Biochemist: A phenylalanine on a short helix, just past an aspartate and a valine, is the landmark of this site on the MOSC domain-containing protein from Wenzhouxiangella sp. The binder is an antibody Fv.

The target sequence is: MLKYVSLLETRAGGGSRQTGARLKDDGTILIEGHDLGPGVDVFLGAGMTEYEWALSIKPPGVRALKMALACDDDVLAALGQRFSGDASADLQPFLDSNDVPYEFWSRLGE

The starting design is: VH: QVQLQHSGGGLEQPGGSLRISCAASGFISSFRYASWVRQAPGKGLQWVSTIILSNGETHYADSVRGRFTVSRDTSKNMVYLQMNSLRVEDTALYYCVKATSSSQFWGQGTLVTVSS VL: DIQMTQSPATLSVSPGETVTLSCRASQSIGSYLAWYRHKAGQAPMILVSGASTRASGAPARFSGSGYGTEFTLTITSLQSEDFAVYYCLQYKSKSTTFGQGTKVEVK

Structural biologist: Every structure and binding change we discuss is a computational prediction, not an observation. H: and L: mark the antibody's heavy and light chains, each numbered sequentially, and residues without a prefix are the target's. Each variant is built on the best design so far, the incumbent, and compared with it.

Biochemist: The starting design has no reliable placement on the target, so its contacts are unknown. Say whether H:A99V/L:Y91L, in CDR-H3 and CDR-L3, raises predicted binding.

Structural biologist: It doesn't; it lowers it. The placement stays uncertain, so contacts explain nothing, and neither substitution can be singled out.

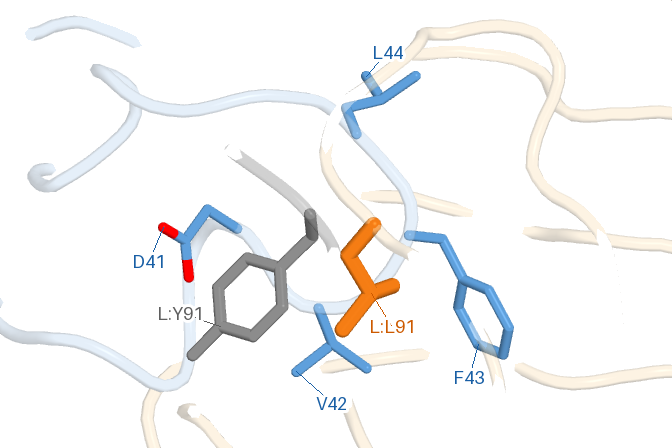
L:Y91L near target residues D41 to L44, with the old side chain gray, the new one orange and the target blue. In every panel, a dashed line is a polar contact in that particular model; the text counts only contacts that most of the models share.

Biochemist: H:S103 in CDR-H3 also has no known partner. Is H:S103N predicted to strengthen or weaken binding?

Structural biologist: Neither; predicted binding stays about the same, and the antibody still finds no definite position.

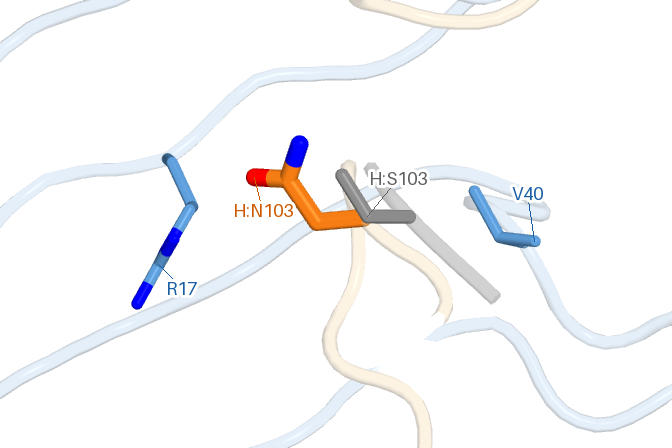
H:S103N with target R17 and V40.

Biochemist: State how H:A99Y, replacing that unplaced alanine alone, alters the interaction.

Structural biologist: The predicted interaction is diminished. There is no trustworthy pose to inspect, but both larger residues tried here appear in weaker variants, so room may be limited.

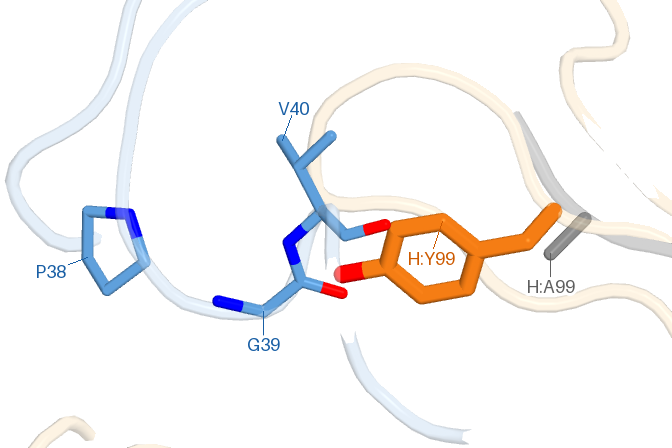
H:A99Y with target P38, G39 and V40.

Biochemist: Next door is H:T100, its contacts equally unknown. Against the incumbent, does H:T100N improve binding?

Structural biologist: Yes, predicted binding improves, and this becomes the incumbent. A credible pose emerges, although H:N100 only grazes R17, V40 and D41. Losing threonine's branching may let the loop adopt a more suitable shape.

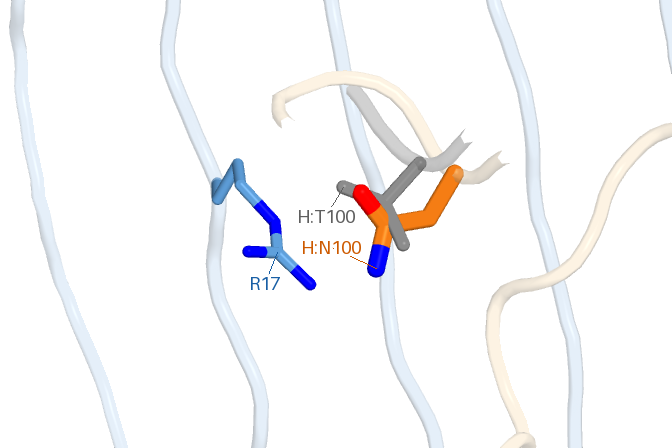
H:T100N with target R17.

Biochemist: In that pose L:Y91 rests against V42 and G45, and its backbone hydrogen-bonds to that of A46. Would L:Y91I tighten or loosen the grip?

Structural biologist: Loosen it greatly, by prediction, and the pose becomes unreliable again. The leucine variant also fares poorly, so a flat aromatic ring probably suits this surface better than a branched aliphatic chain.

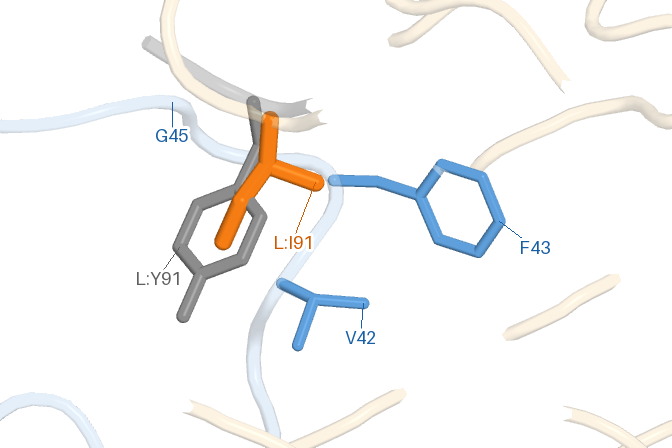
L:Y91I with target V42, F43 and G45.

Biochemist: H:A99 lies against D41, and H:S102 hydrogen-bonds to R17. Does H:A99S/H:S102D sacrifice binding strength?

Structural biologist: No, predicted strength is preserved, but the incumbent stays. H:D102 forms a salt bridge with R17, which also meets H:S101, while H:S99 only brushes V40 and D41. A gain and a loss may be cancelling.

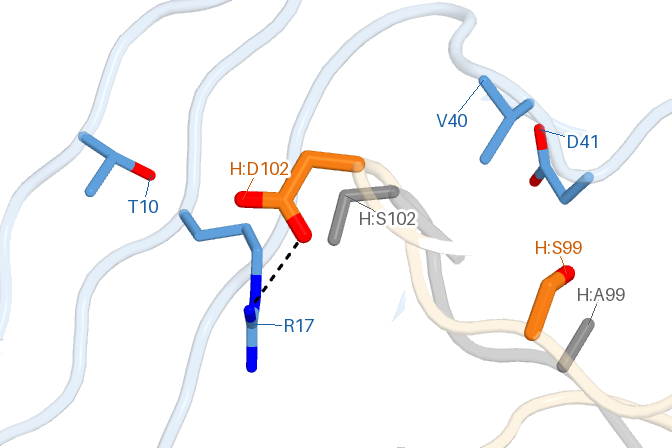
H:A99S/H:S102D with target T10, R17, V40 and D41.

Biochemist: L:A34 in CDR-L1 just reaches V42. Say whether L:A34S raises predicted binding.

Structural biologist: It doesn't; it lowers it. The serine keeps no lasting target contact. Despite new contacts at L55 and G13, the heavy chain loses some of its hold on V40 and D41. A hydroxyl may be unwelcome beside the nonpolar V42.

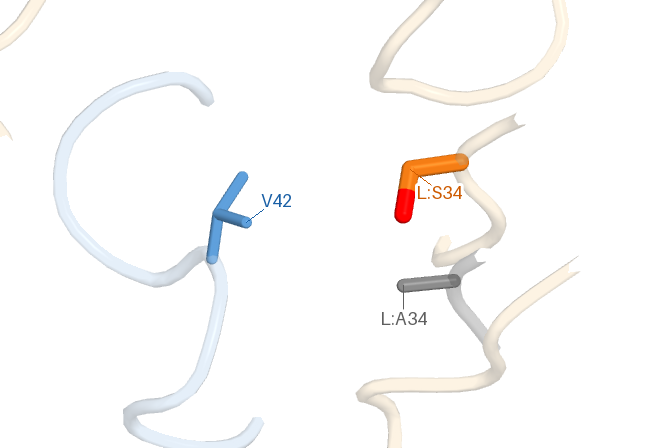
L:A34S with target V42.

Biochemist: H:R32 in CDR-H1 forms salt bridges with D35 and D41 and leans on L44, Y51 and L108. Is H:R32Q predicted to strengthen or weaken binding?

Structural biologist: To weaken it, and the complex is no longer well defined. Glutamine is shorter and neutral, so it presumably cannot satisfy those neighboring carboxylates.

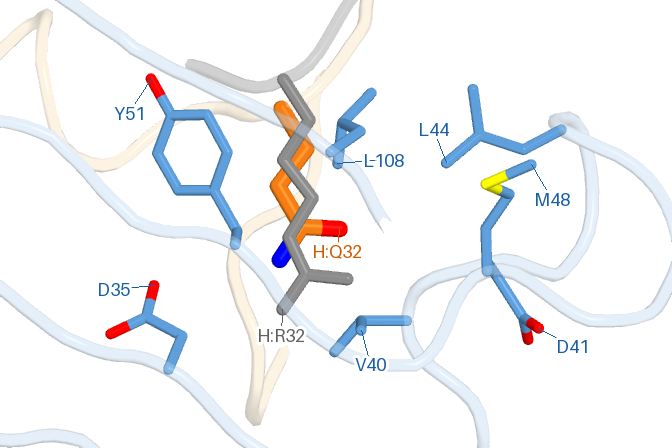
H:R32Q with target D35, D41, L44, Y51 and L108.

Biochemist: H:I52 in CDR-H2 sits against L44 and L108, and L:Y32 in CDR-L1 against A46. State how H:I52F/L:Y32V alters the interaction.

Structural biologist: The predicted interaction is diminished, leaving no dependable pose. Phenylalanine might crowd the leucines, or valine might fall short of A46; this pair cannot tell us which.

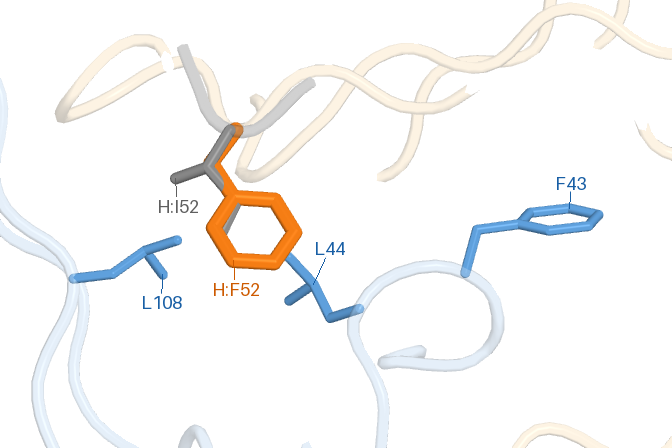
The H:I52F substitution with target F43, L44 and L108.

Biochemist: H:S101 hydrogen-bonds to R17 and D35 and pairs backbones with V40, while H:S102 bonds to R17. Against the incumbent, does H:S101G/H:S102D improve binding?

Structural biologist: Yes, predicted binding improves greatly, giving a new incumbent. H:G101 keeps the V40 bond and adds one from its backbone to D41. H:D102 makes a salt bridge with R17, and H:R32 closes on D35. The same aspartate brings no net gain alongside H:A99S, so glycine's flexibility may matter, but neither substitution is tested alone.

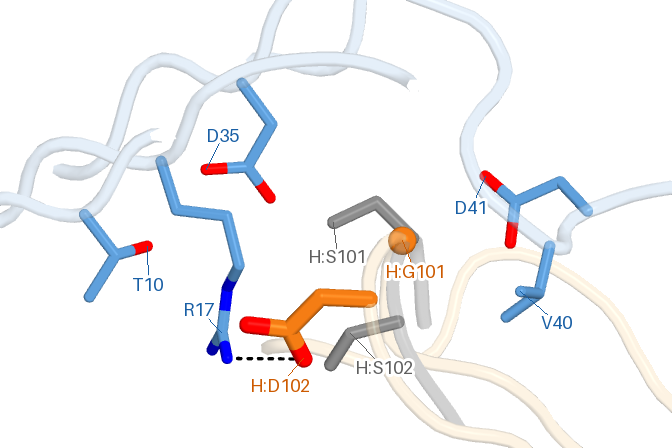
H:S101G/H:S102D with target R17, D35, V40 and D41.

Biochemist: L:T96 in CDR-L3 touches F43. Would L:T96F tighten or loosen the grip?

Structural biologist: Loosen it, in the prediction. The ring reaches both F43 and G45, but H:T50 loses its hydrogen bond to the F43 backbone, H:I52 leaves L108, and H:R32 eases off D35. The added bulk seems to displace the heavy chain.

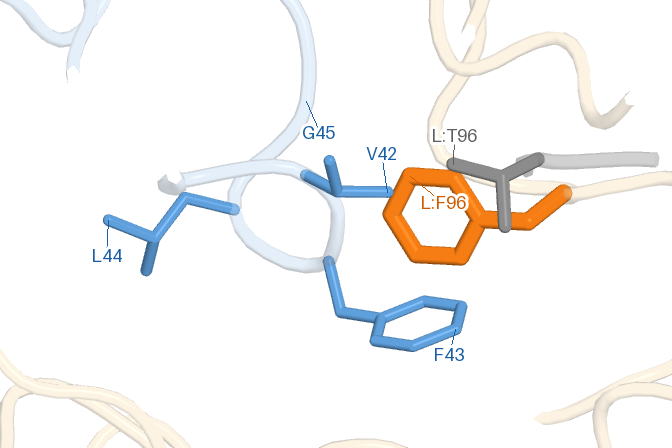
L:T96F with target V42, F43, L44 and G45.

Biochemist: H:N100 lies against R17 and bonds to it through its backbone, and H:D102 holds the salt bridge. Does H:N100Q/H:D102N sacrifice binding strength?

Structural biologist: Yes, predicted strength is sacrificed. H:Q100 still hydrogen-bonds to R17, but H:N102 turns toward G15 and the backbone of A12, and CDR-H1 contacts rearrange. The lost charge pair is a plausible cause, though the longer glutamine could contribute.

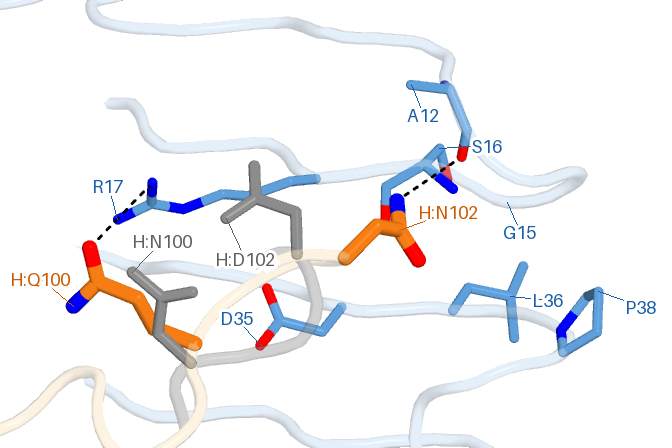
H:N100Q/H:D102N with target A12, G15, R17 and D35.

Biochemist: In CDR-H1, the backbones of H:I28 and H:F31 hydrogen-bond to Q92 and Y51 respectively. Say whether H:I28T/H:F31L raises predicted binding.

Structural biologist: It does, and both substitutions are carried forward. The backbone bonds survive, and the H:T28 hydroxyl adds a bond to Q92, although H:F27 loses touch with S88 and Q92. A polar side chain probably suits that glutamine, but the leucine's share is unknown.

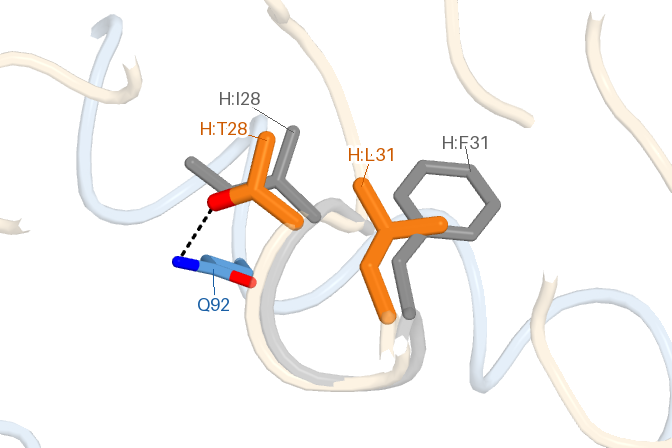
H:I28T/H:F31L with target Q92.

Biochemist: H:S29 nestles against W53 and F104, with hydrogen bonds to Y51 and Q92. Is H:S29Y predicted to strengthen or weaken binding?

Structural biologist: To weaken it. Tyrosine extends to L55 and bonds to the target's Y102, but gives up serine's side-chain bond to Q92. Farther away, H:D102 loses its salt bridge and H:R32 approaches the like-charged R17. Fitting the ring may shift the whole antibody.

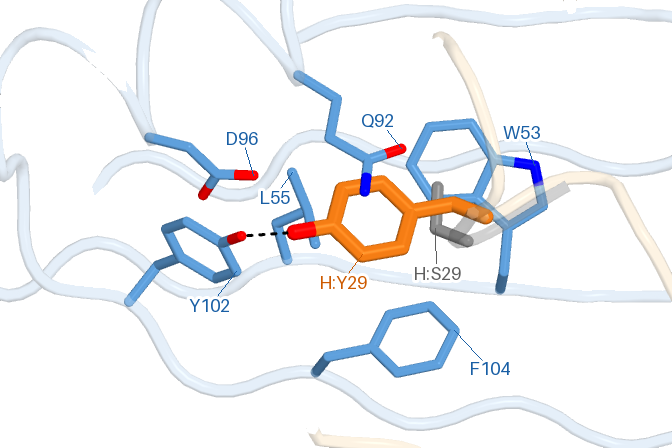
H:S29Y with target W53, L55, Q92, Y102 and F104.

Biochemist: H:A99 rests against D41 in this incumbent. State how H:A99S alone alters the interaction.

Structural biologist: The predicted interaction is enhanced, making this the incumbent. Serine keeps the contact and hydrogen-bonds to D41, as does the H:G101 backbone, though H:R32 comes near R17. A small donor suits a carboxylate in tight quarters. The earlier serine variant lacks this bond, perhaps because its loop still has H:S101.

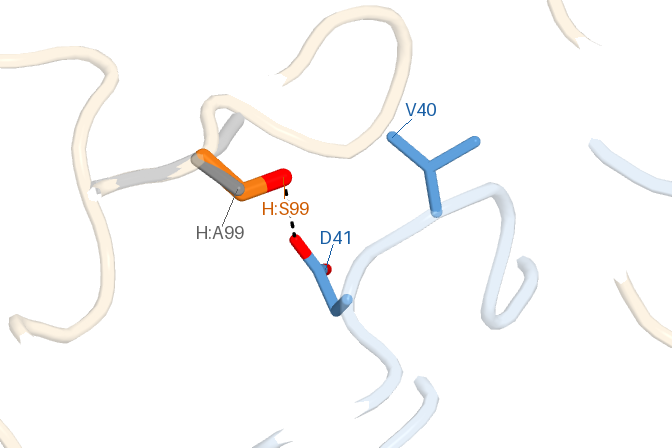
H:A99S with target V40 and D41.

Biochemist: H:F27 in CDR-H1 lies against W53 and A89. Against the incumbent, does H:F27N improve binding?

Structural biologist: No, predicted binding declines sharply. Asparagine retains A89 but loses W53, and packing also slips between H:S99 and D41 and between L:I46 and V42. The ring's contact with the tryptophan likely anchors this edge of the interface.

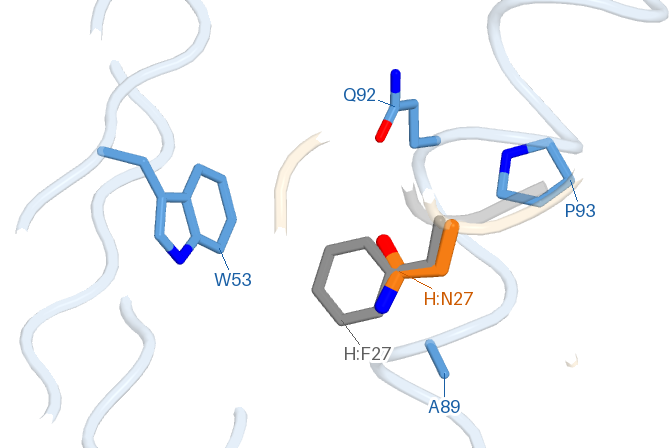
H:F27N with target W53, A89, Q92 and P93.

Biochemist: H:S30 makes only glancing contact with Y51, as H:S103 does with V40. Would H:S30W/H:S103V tighten or loosen the grip?

Structural biologist: The prediction is a far looser grip. H:W30 reaches W53 and A89, while H:V103 remains marginal, and H:R32 and H:S99 lose packing against D35 and D41. I suspect the tryptophan intrudes where H:F27 already sits, but the valine cannot be cleared.

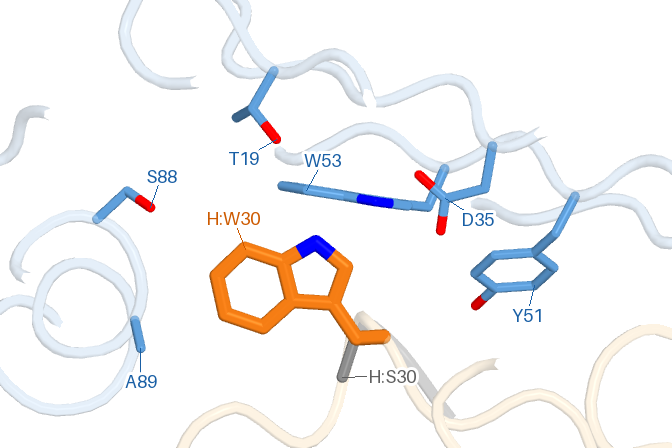
The H:S30W substitution with target D35, Y51, W53 and A89.

Biochemist: L:Y32 still contacts A46. Does L:Y32M sacrifice binding strength?

Structural biologist: No, predicted strength is about the same, and the incumbent stays. Methionine covers A46 too, so this contact apparently needs no aromatic ring.

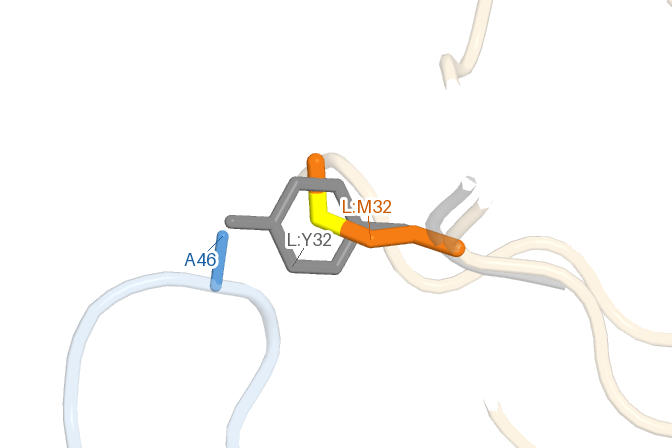
L:Y32M with target A46.

Biochemist: Which design comes out on top?

Structural biologist: The one carrying H:I28T/H:F31L/H:A99S/H:T100N/H:S101G/H:S102D, with its light chain unchanged. It has a confidently modelled interface and is predicted to bind far better than the start.

Its sequence is: VH: QVQLQHSGGGLEQPGGSLRISCAASGFTSSLRYASWVRQAPGKGLQWVSTIILSNGETHYADSVRGRFTVSRDTSKNMVYLQMNSLRVEDTALYYCVKSNGDSQFWGQGTLVTVSS VL: DIQMTQSPATLSVSPGETVTLSCRASQSIGSYLAWYRHKAGQAPMILVSGASTRASGAPARFSGSGYGTEFTLTITSLQSEDFAVYYCLQYKSKSTTFGQGTKVEVK

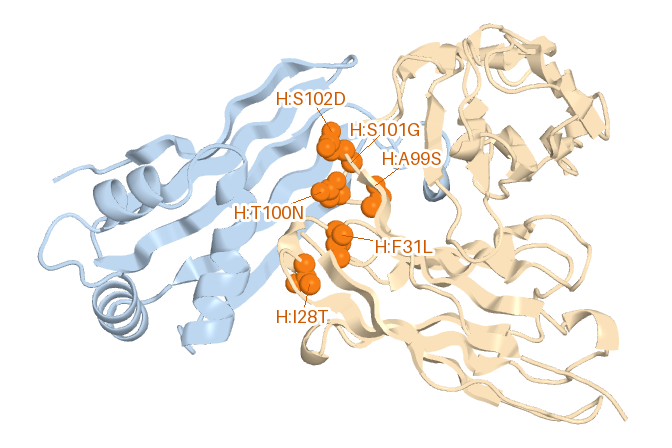
The final complex, with the target pale blue, the binder pale orange and side chains that differ from the start as orange spheres.

Biochemist: So what does this target want from a binder?

Structural biologist: The predictions favor burying F43 between the variable domains, among H:Y33, H:V37, H:W47, H:V97, L:L89 and L:F98. Beside it, they favor an aromatic L:Y91 over V42 and G45, with nonpolar cover from L:I46 on V42 and H:I52 on L44 and L108.

The acidic patch calls for a positive charge, H:R32, spanning D35 and D41. A small donor, H:S99, and the backbone of H:G101 also bond to D41. H:N100 and H:D102 belong to the favored loop, though neither keeps a clear contact in the final model, so the R17 salt bridge is less certain. At the other edge, the predictions favor an aromatic H:F27 against W53 and small hydroxyl residues, H:T28 and H:S29, at Q92.

They disfavor removing that arginine or the rings at H:F27 and L:Y91, making L:A34 polar, and placing large rings at H:S29, H:A99, L:T96 and probably H:S30. Where those rings gain contacts, they cost others elsewhere.